The target was an HPr domain-containing protein from an unclassified Geomicrobium.

Target sequence: MREAQIITIQLDENQTIFELSHCLSRYKSEVFVKKRVGGALYDVNLKSVLGLINLQLKNDDVVTVYAVGHDSREAVEAAVDFLS

Starting nanobody, numbered sequentially: QVQLVESGGGSVQAGGSLRLSCAASGSTSSIDIMGWFRQAPGKEREGVAALRTGSGTTYYADSVKGRFTVSLDNAKNTVYLQMNSLKPEDTALYYCAAFNLSGGSLSGFGGVSYWGQGTQVTVSA

Computed backbone of the complex, before any changes:
Amino acid sequence: MREAQIITIQLDENQTIFELSHCLSRYKSEVFVKKRVGGALYDVNLKSVLGLINLQLKNDDVVTVYAVGHDSREAVEAAVDFLS
Amino acid sequence: QVQLVESGGGSVQAGGSLRLSCAASGSTSSIDIMGWFRQAPGKEREGVAALRTGSGTTYYADSVKGRFTVSLDNAKNTVYLQMNSLKPEDTALYYCAAFNLSGGSLSGFGGVSYWGQGTQVTVSA
């Protein structure tokens, strides 16, 4: 199954890449974020610390969050709640 | 401020090894993650390997797992990348990077990032 949402990034000081990884660890789905930077489209696994660091998400970025797997709806909702 | 100086790049034949070094100086106590990124001509920058400075936890790109090892010498504030079994597709400009993720922003989410000038690695067939 595949679910997707478009969101605007809104993070505060309590939302770290480590907390995101912990939040998503209970879902079996692979969860991704797509962000366009200077004409390039980045597609990054949210469970990948390296990918997240390289992407350098900032508040007010508009991105697509999507997931693939049997619990994809729940996983997208959790990621969206964390990121927005 | 943090300054990062990479060294150890060069040319090798496929199957060879190289060891990259990145010496960090300045206000290094606030750095949460250090690591290596690379960019090949015509491609976007990608993460290669990184580690959490406090816990020592390491992270690797799937394309380098089992071949590359990231490590940190805390006494010298130097991060290393041991690259074994090199392939032509590993050819790239390798950057050292350091991140202060203070307060937990996911960007370095809003945190401070420092980047070296890069060191070239060229792997010939």
């Amino acid at each position: 199954m595949r679910e997707a949402q478009i969101i605007t990034i809104q993070l505060d000081e309590n939302q770290t890449i480590f907390e995101l990884s912990h939040c998503l660890s209970r879902y079996k789905s692979e969860v991704f974020v797509k962000k366009r930077v200077g004409g390039a489209l980045y597609d990054v696994n949210l469970k990948s610390v390296l990918g997240l660091i390289n992407l350098q998400l900032k508040n007010d970025d508009v991105v697509t969050v999507y997931a693939v797997g049997h619990d994809s709806r729940e996983a997208v909702e959790a990621a969206v709640d964390f990121l927005s | 401020q943090v300054q990062l100086v990479e060294s150890g790049g060069g040319s090798v034949q496929a199957g060879g090894s190289l060891r990259l070094s990145c010496a960090a100086s300045g206000s290094t106590s606030s750095i949460d993650i250090m690591g290596w990124f690379r960019q090949a001509p015509g491609k976007e920058r990608e993460g290669v390997a990184a580690l959490r400075t406090g816990s020592g936890t390491t992270y690797y790109a799937d394309s380098v797992k089992g071949r590359f090892t990231v490590s940190l010498d805390n006494a010298k504030n130097t991060v290393y990348l041991q690259m074994n079994s090199l392939k032509p597709e590993d050819t790239a400009l390798y950057y050292c990077a350091a991140f202060n993720l203070s307060g937990g922003s996911l960007s370095g989410f809003g945190g401070v990032s420092y980047w070296g000038q890069g060191t070239q690695v060229t792997v010939s067939a």

All structures and binding outcomes here are computational predictions, and none came from an assay.

## Variant 1

R52Y/L106M was evaluated first and was predicted to bind more weakly than the starting design. Originally, Arg52 in CDR2 lay against the target's Phe18, and Leu106 in CDR3 against its Leu11. The variant could not be placed reliably on the target, so contacts could not show which change hurt.

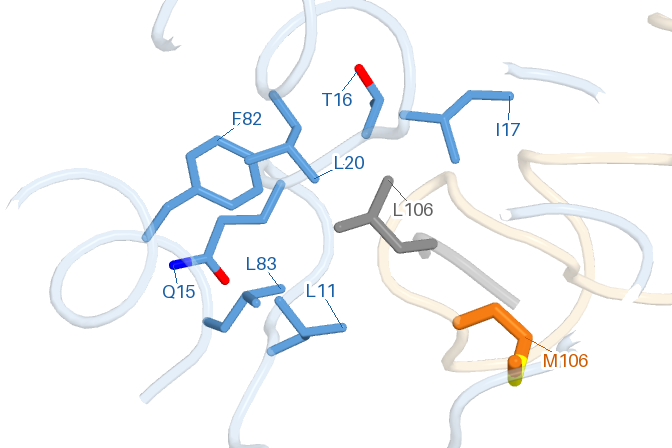
L106M overlaid on the earlier pose near target Leu11 and Ile17, with the old side chain gray, the new one orange and target residues blue. Here and below, any dashes link polar atoms that lie close in one sampled model; a bond that most other predictions lack is treated as absent in the text.

## Variant 2

Y59F/G108L/F109V vs. the starting design: predicted stronger. In CDR3, Gly108 had made no lasting contact, but Leu108 nestled among the target's Leu11, Thr16, Ile17, Leu20, Leu52 and Phe82 and formed a backbone hydrogen bond with Gln15. Val109 kept Phe109's contacts with target Leu11 and Leu57, gave up Ile17 and Leu52, and added Lys58. In CDR2, Phe59 covered target Val49 and Leu50 as tyrosine had.

The pose shifted, and the binder's Leu106 gained a backbone hydrogen bond with target Ile17. Filling a hydrophobic pocket with leucine plausibly drove the gain, though it was not tested alone. All three changes were kept.

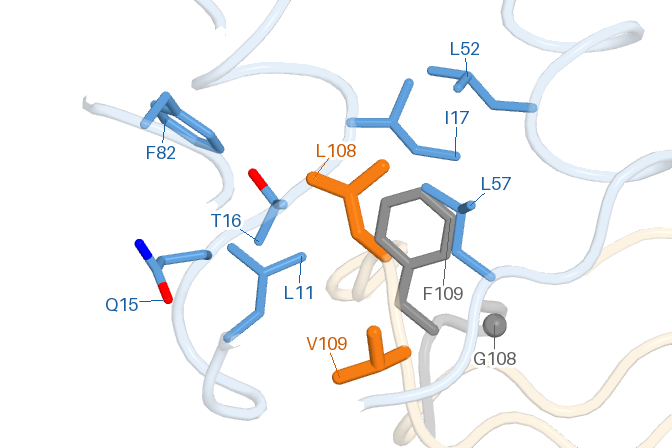
F109V and G108L with target Leu11, Ile17, Leu52, Leu57 and Phe82.

## Variant 3

The A50Y/S107Q variant's predicted affinity decreased sharply. Ala50 in CDR2 had only grazed the target's Leu50, while Ser107 in CDR3 had hydrogen-bonded to the backbone of target Glu13. No dependable pose emerged. Tyrosine may have been too bulky at position 50, but the two effects could not be separated here.

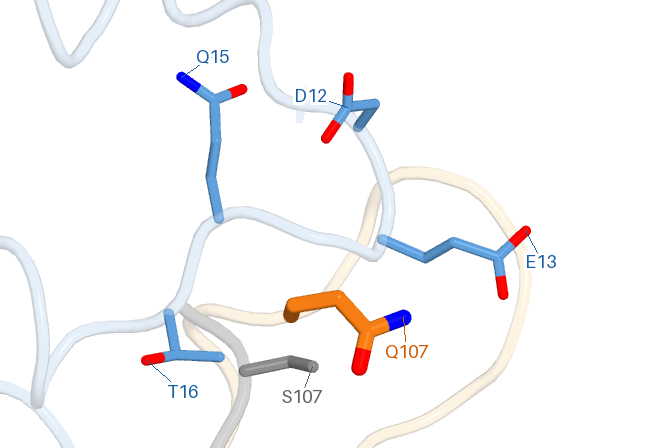
S107Q with target Asp12, Glu13, Gln15 and Thr16.

## Variant 4

I33Y/A50S/G110W was evaluated next, and its modelled binding was much weaker than that of the best design so far. Ile33 in CDR1 had rested on the target's Ile53, while Ala50 and CDR3's Gly110 had brushed target Leu50 and Leu57, respectively. The pose was again uncertain. Two large new rings could have crowded the interface, although serine could also have contributed.

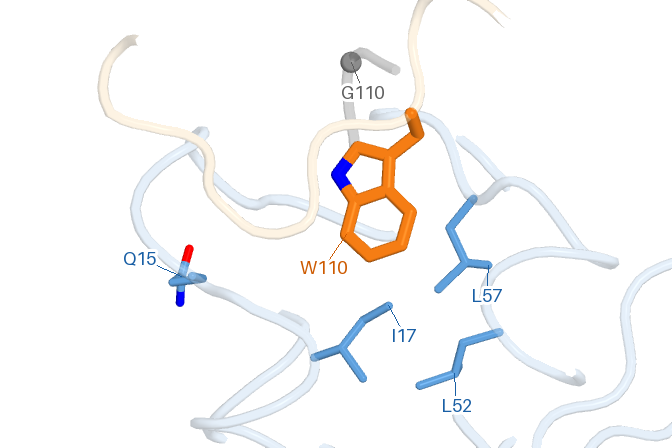
G110W overlaid on the earlier pose near target Ile17, Leu52 and Leu57.

## Variant 5

F59L/L101H vs. the best design so far: predicted weaker. Leu59 still reached the target's Val49 but lost its Leu50. In CDR3, His101 dropped the contact Leu101 had made with target Ile53, and Ser107's hydrogen bond also disappeared. A smaller side chain and a more polar one probably left these greasy helical residues less well covered.

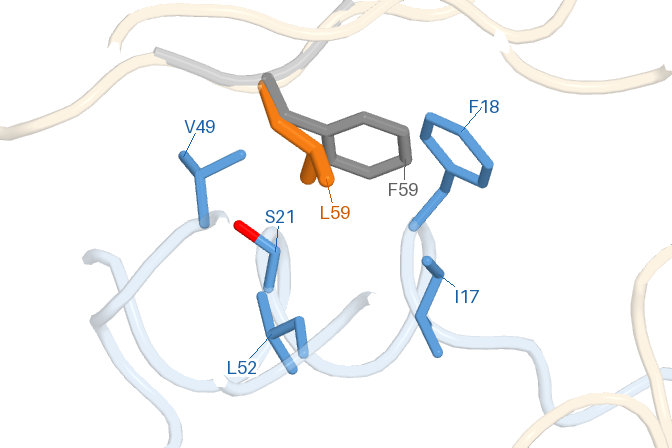
F59L near target Phe18, Val49 and Leu52, with the old binder overlaid on the new pose.

## Variant 6

The I33V/S107Q variant's predicted affinity was roughly maintained, and neither change was adopted. The shorter Val33 only skimmed the target's Ile53. Gln107 stayed against target Glu13 without serine's hydrogen bond. That bond therefore looked dispensable, making A50Y the likelier cause of the drop in variant 3.

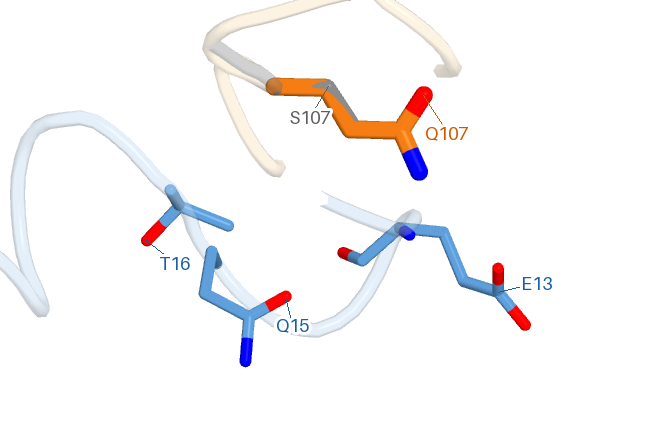
S107Q with target Glu13, Gln15 and Thr16.

## Variant 7

I33L/L101F was evaluated and was expected to bind more strongly than the best design so far. Both positions contacted the target's Ile53 before and after, so a closer hydrophobic fit around it was a possible explanation. The binder's Ser102 and Val109 also picked up target Glu13 and Asp12, respectively, while Ser107 lost its hydrogen bond. Both changes were carried forward.

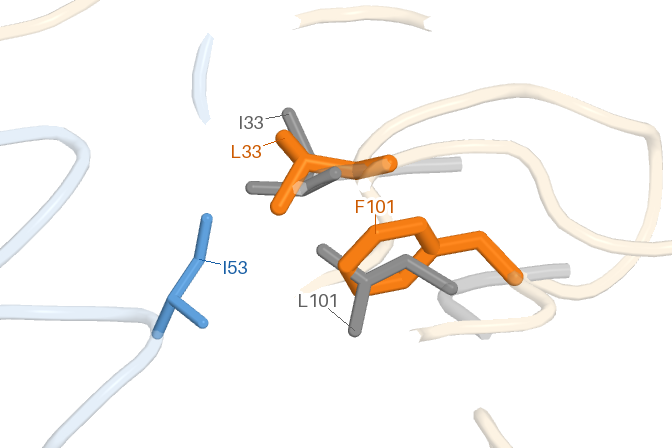
I33L and L101F with target Ile53.

## Variant 8

S102R/G111A vs. the best design so far: predicted stronger. Ser102 in CDR3 had simply touched the target's Glu13, whereas the long, positively charged Arg102 formed a salt bridge with it. Position 111 had no persistent contact as glycine or alanine, and Val109 left target Asp12. Charge pairing was the likelier source of the gain, though alanine might have stiffened the loop. Both changes stayed.

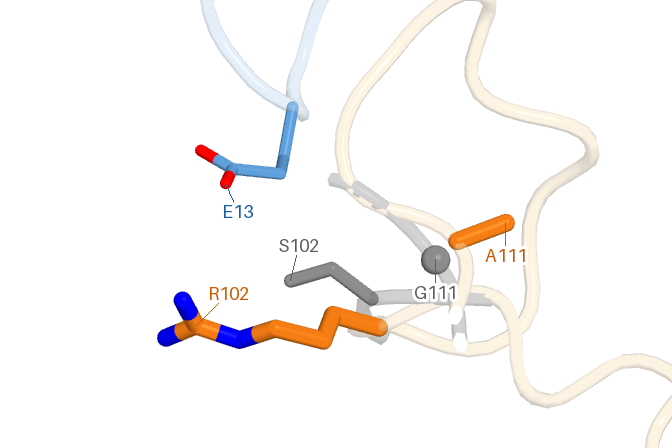
S102R and G111A with target Glu13.

## Variant 9

The L33I/L106F/G110A variant's computed affinity decreased steeply. Ile33 still met the target's Ile53. Phe106 kept the backbone hydrogen bond with target Ile17 but packed against Phe18 instead. Ala110 grazed target Leu57, where glycine had made no firm contact, and neighboring Val109 lost hold of that residue. Extra bulk may have disturbed CDR3, but these modest shifts did not fully explain so large a loss.

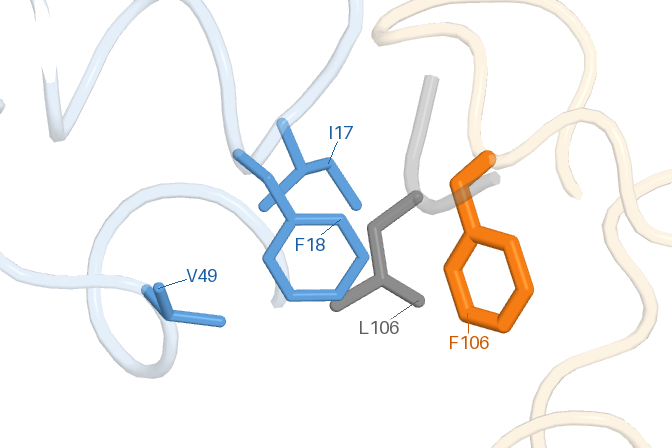
L106F with target Ile17, Phe18 and Val49.

## Variant 10

F59Y/L108V was evaluated and was predicted to bind about as strongly as the best design so far, which stayed in place. Tyr59 covered the target's Val49 and Leu50 just as phenylalanine had. Val108 fell short of target Leu52 and Phe82 but retained Leu11, Thr16, Ile17, Leu20 and the Gln15 backbone bond. A smaller aliphatic side chain apparently sufficed in this combination.

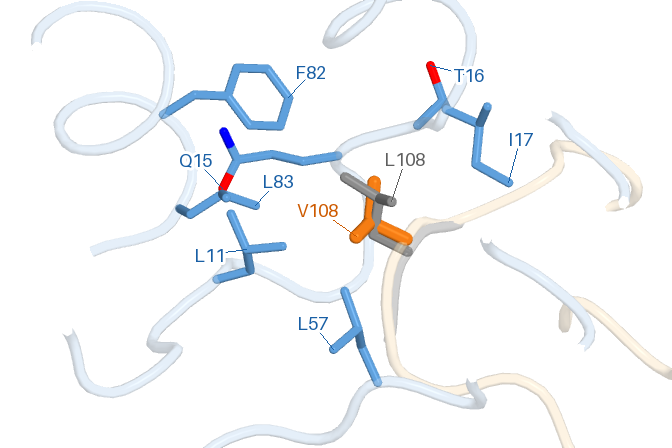
L108V with target Leu11, Gln15, Thr16, Ile17 and Phe82.

## Variant 11

L33R/L108R vs. the best design so far: predicted much weaker. Leu33 had sat on the target's Ile53 and Leu108 in its hydrophobic pocket, and the arginine variant had no trustworthy pose. Burying a charge without a partner is costly, which could have applied at either site.

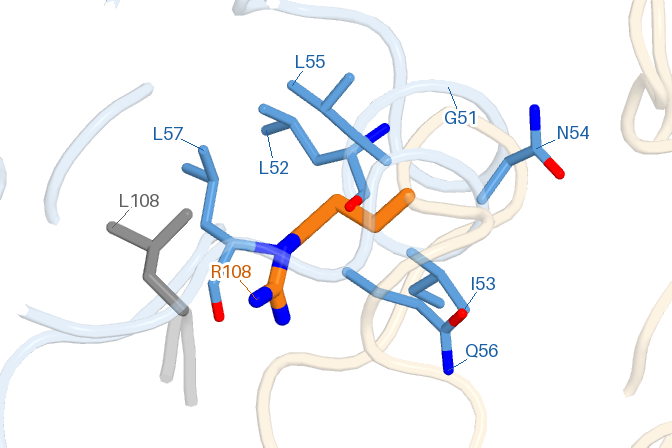
L108R overlaid on the earlier pose near target Leu52, Ile53, Gln56 and Leu57.

## Variant 12

The L108G/V109S variant's predicted affinity decreased greatly. Gly108 lost all of leucine's pocket contacts and made a backbone hydrogen bond with the target's Leu57 instead. Ser109 kept target Lys58 but lost Leu11 and Leu57. The binder shifted, breaking Arg102's salt bridge and Leu106's backbone bond, and new contacts with target Ile17 and Phe18 did not compensate. The two hydrophobic side chains had evidently helped anchor CDR3.

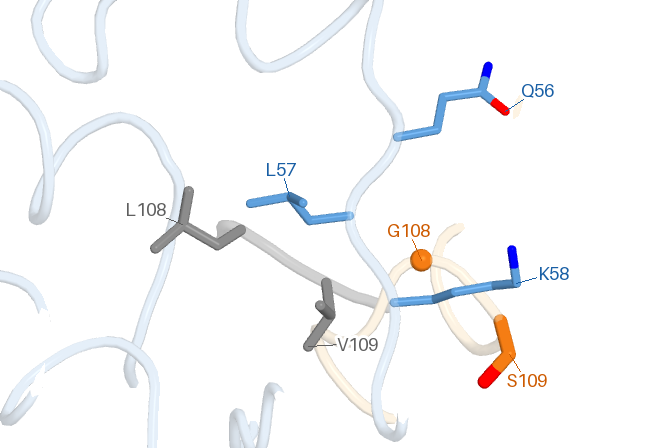
L108G and V109S near target Gln56, Leu57 and Lys58, with the old binder overlaid on the new pose.

## Variant 13

L106V/L108V was evaluated, and its modelled binding was weaker than that of the best design so far. Val106 kept leucine's contacts with the target's Ile17 and added Phe18 and Ile53. Val108 kept its backbone bond but missed target Leu20, Leu52 and Phe82. Since Val108 had been tolerated in variant 10, the loss might have come from Val106 or from shortening both side chains together.

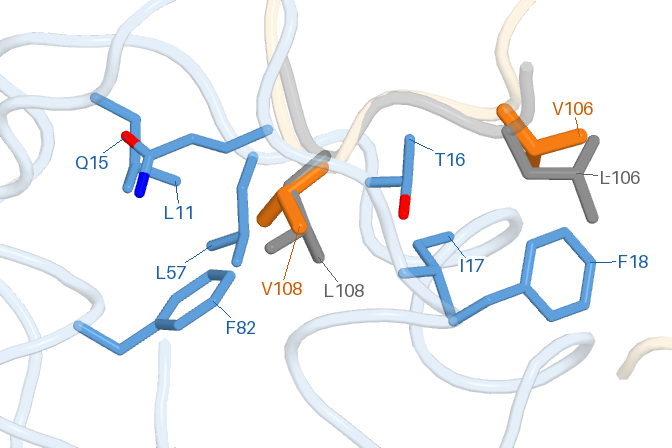
L108V and L106V with target Leu11, Ile17, Phe18 and Phe82.

## Variant 14

F59S/R102Y/G110H vs. the best design so far: predicted far weaker. Small, polar Ser59 touched the target's Leu50 but lost Val49. Tyr102 lay against target Glu13 without the charge needed for a salt bridge. His110 reached target Gln56, which glycine had not, and Ser107 regained its hydrogen bond. The lost hydrophobic cover and charge pair probably outweighed these additions, though histidine itself may also have hurt.

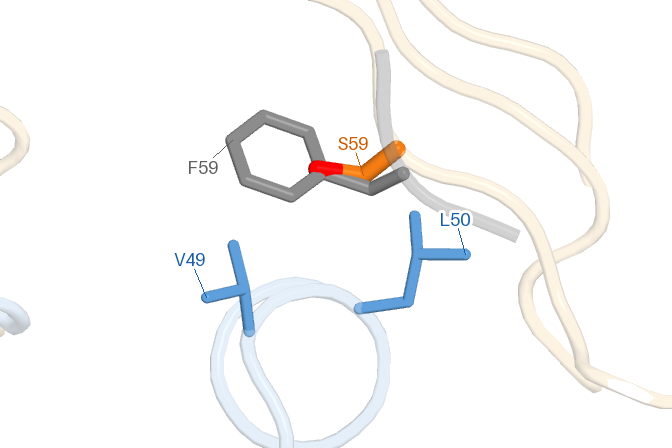
F59S with target Val49 and Leu50.

## Variant 15

The L106E/L108H variant's expected affinity decreased sharply. Glu106 lost both the packing and the backbone bond that leucine had made with the target's Ile17. His108 left the pocket and merely brushed target Asn59. The pose moved and Arg102's salt bridge broke, much as in variant 12. Charged and polar side chains seemed poorly suited to this nonpolar surface.

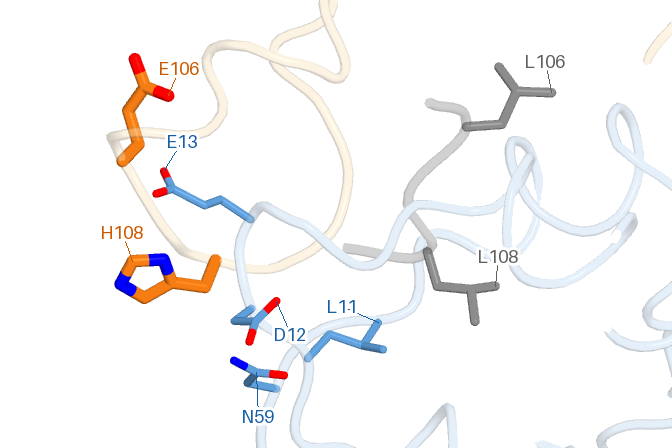
L106E and L108H near target Leu11, Glu13 and Asn59, with the old binder overlaid on the new pose.

## Variant 16

R52Q/V112K was evaluated and was predicted to bind more strongly than the best design so far. Neither position 52 in CDR2 nor 112 in CDR3 had a stable target contact immediately before or after the change, and the only other difference was Ser107 leaving target Glu13. The contacts did not explain the gain. Both changes were retained.

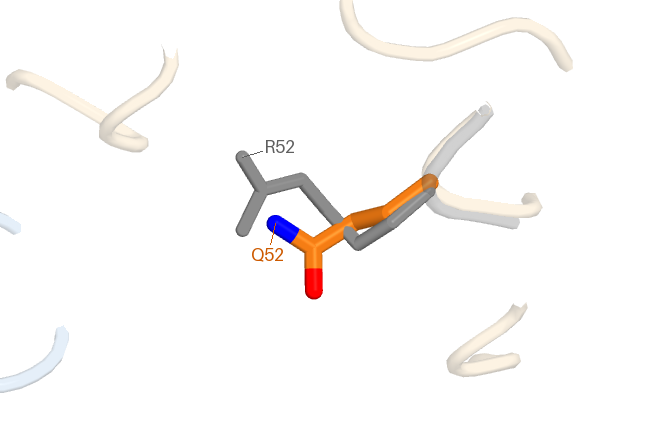
R52Q, with no target residue close enough to be drawn.

## Variant 17

L33I/L108F/S113D vs. the best design so far: predicted much weaker. Ile33 kept the target's Ile53, and Asp113 in CDR3 hydrogen-bonded to target Gln56 as serine had. Phe108 stayed in the pocket, adding contacts with target Gln15 and Leu57 but losing Leu20. Val109 lost target Leu57 and Lys58, and Phe59 lost Leu50. The ring may have displaced its neighbor, though the new charge or L33I, also present in variant 9, could have contributed.

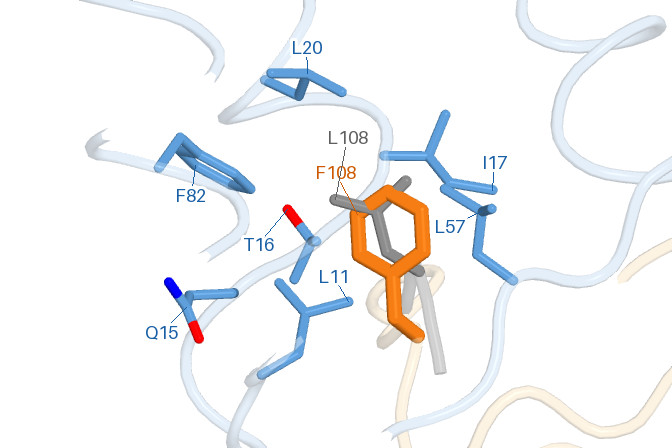
L108F with target Leu11, Ile17, Leu20, Leu57 and Phe82.

## What the predictions favor

The best design overall was variant 16, carrying I33L/R52Q/Y59F/L101F/S102R/G108L/F109V/G111A/V112K. It had a confidently modelled interface and was predicted to bind far more strongly than the starting design.

Its sequence: QVQLVESGGGSVQAGGSLRLSCAASGSTSSIDLMGWFRQAPGKEREGVAALQTGSGTTFYADSVKGRFTVSLDNAKNTVYLQMNSLKPEDTALYYCAAFNFRGGSLSLVGAKSYWGQGTQVTVSA

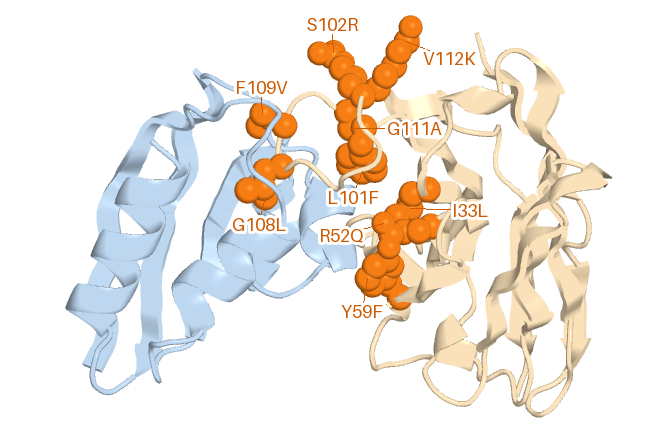
The whole final complex, with the target pale blue, the binder pale orange and side chains that differ from the start as orange spheres.

The predictions favored a medium aliphatic side chain at binder position 108, preferably leucine, in the pocket lined by target Leu11, Ile17, Leu20, Leu52 and Phe82. Val109 beside it covered target Leu11 and Leu57, while the backbones of Leu106 and Leu108 bonded to target Ile17 and Gln15.

Hydrophobic Leu33, Phe99 and Phe101 suited the target's Ile53, and an aromatic residue at 59 suited its Val49 and Leu50. At the polar edge, the predictions favored Arg102 opposite target Glu13. Ser113 bonded to target Gln56, and framework Arg45 to Tyr42 and Asn54, although Arg45 was never varied.

The choices to avoid were charged or polar residues at these hydrophobic sites, glycine or phenylalanine at 108, and replacements for Ala50, Leu106 or Gly110. Each was tried only alongside other changes, so these warnings apply most firmly to the combinations tested.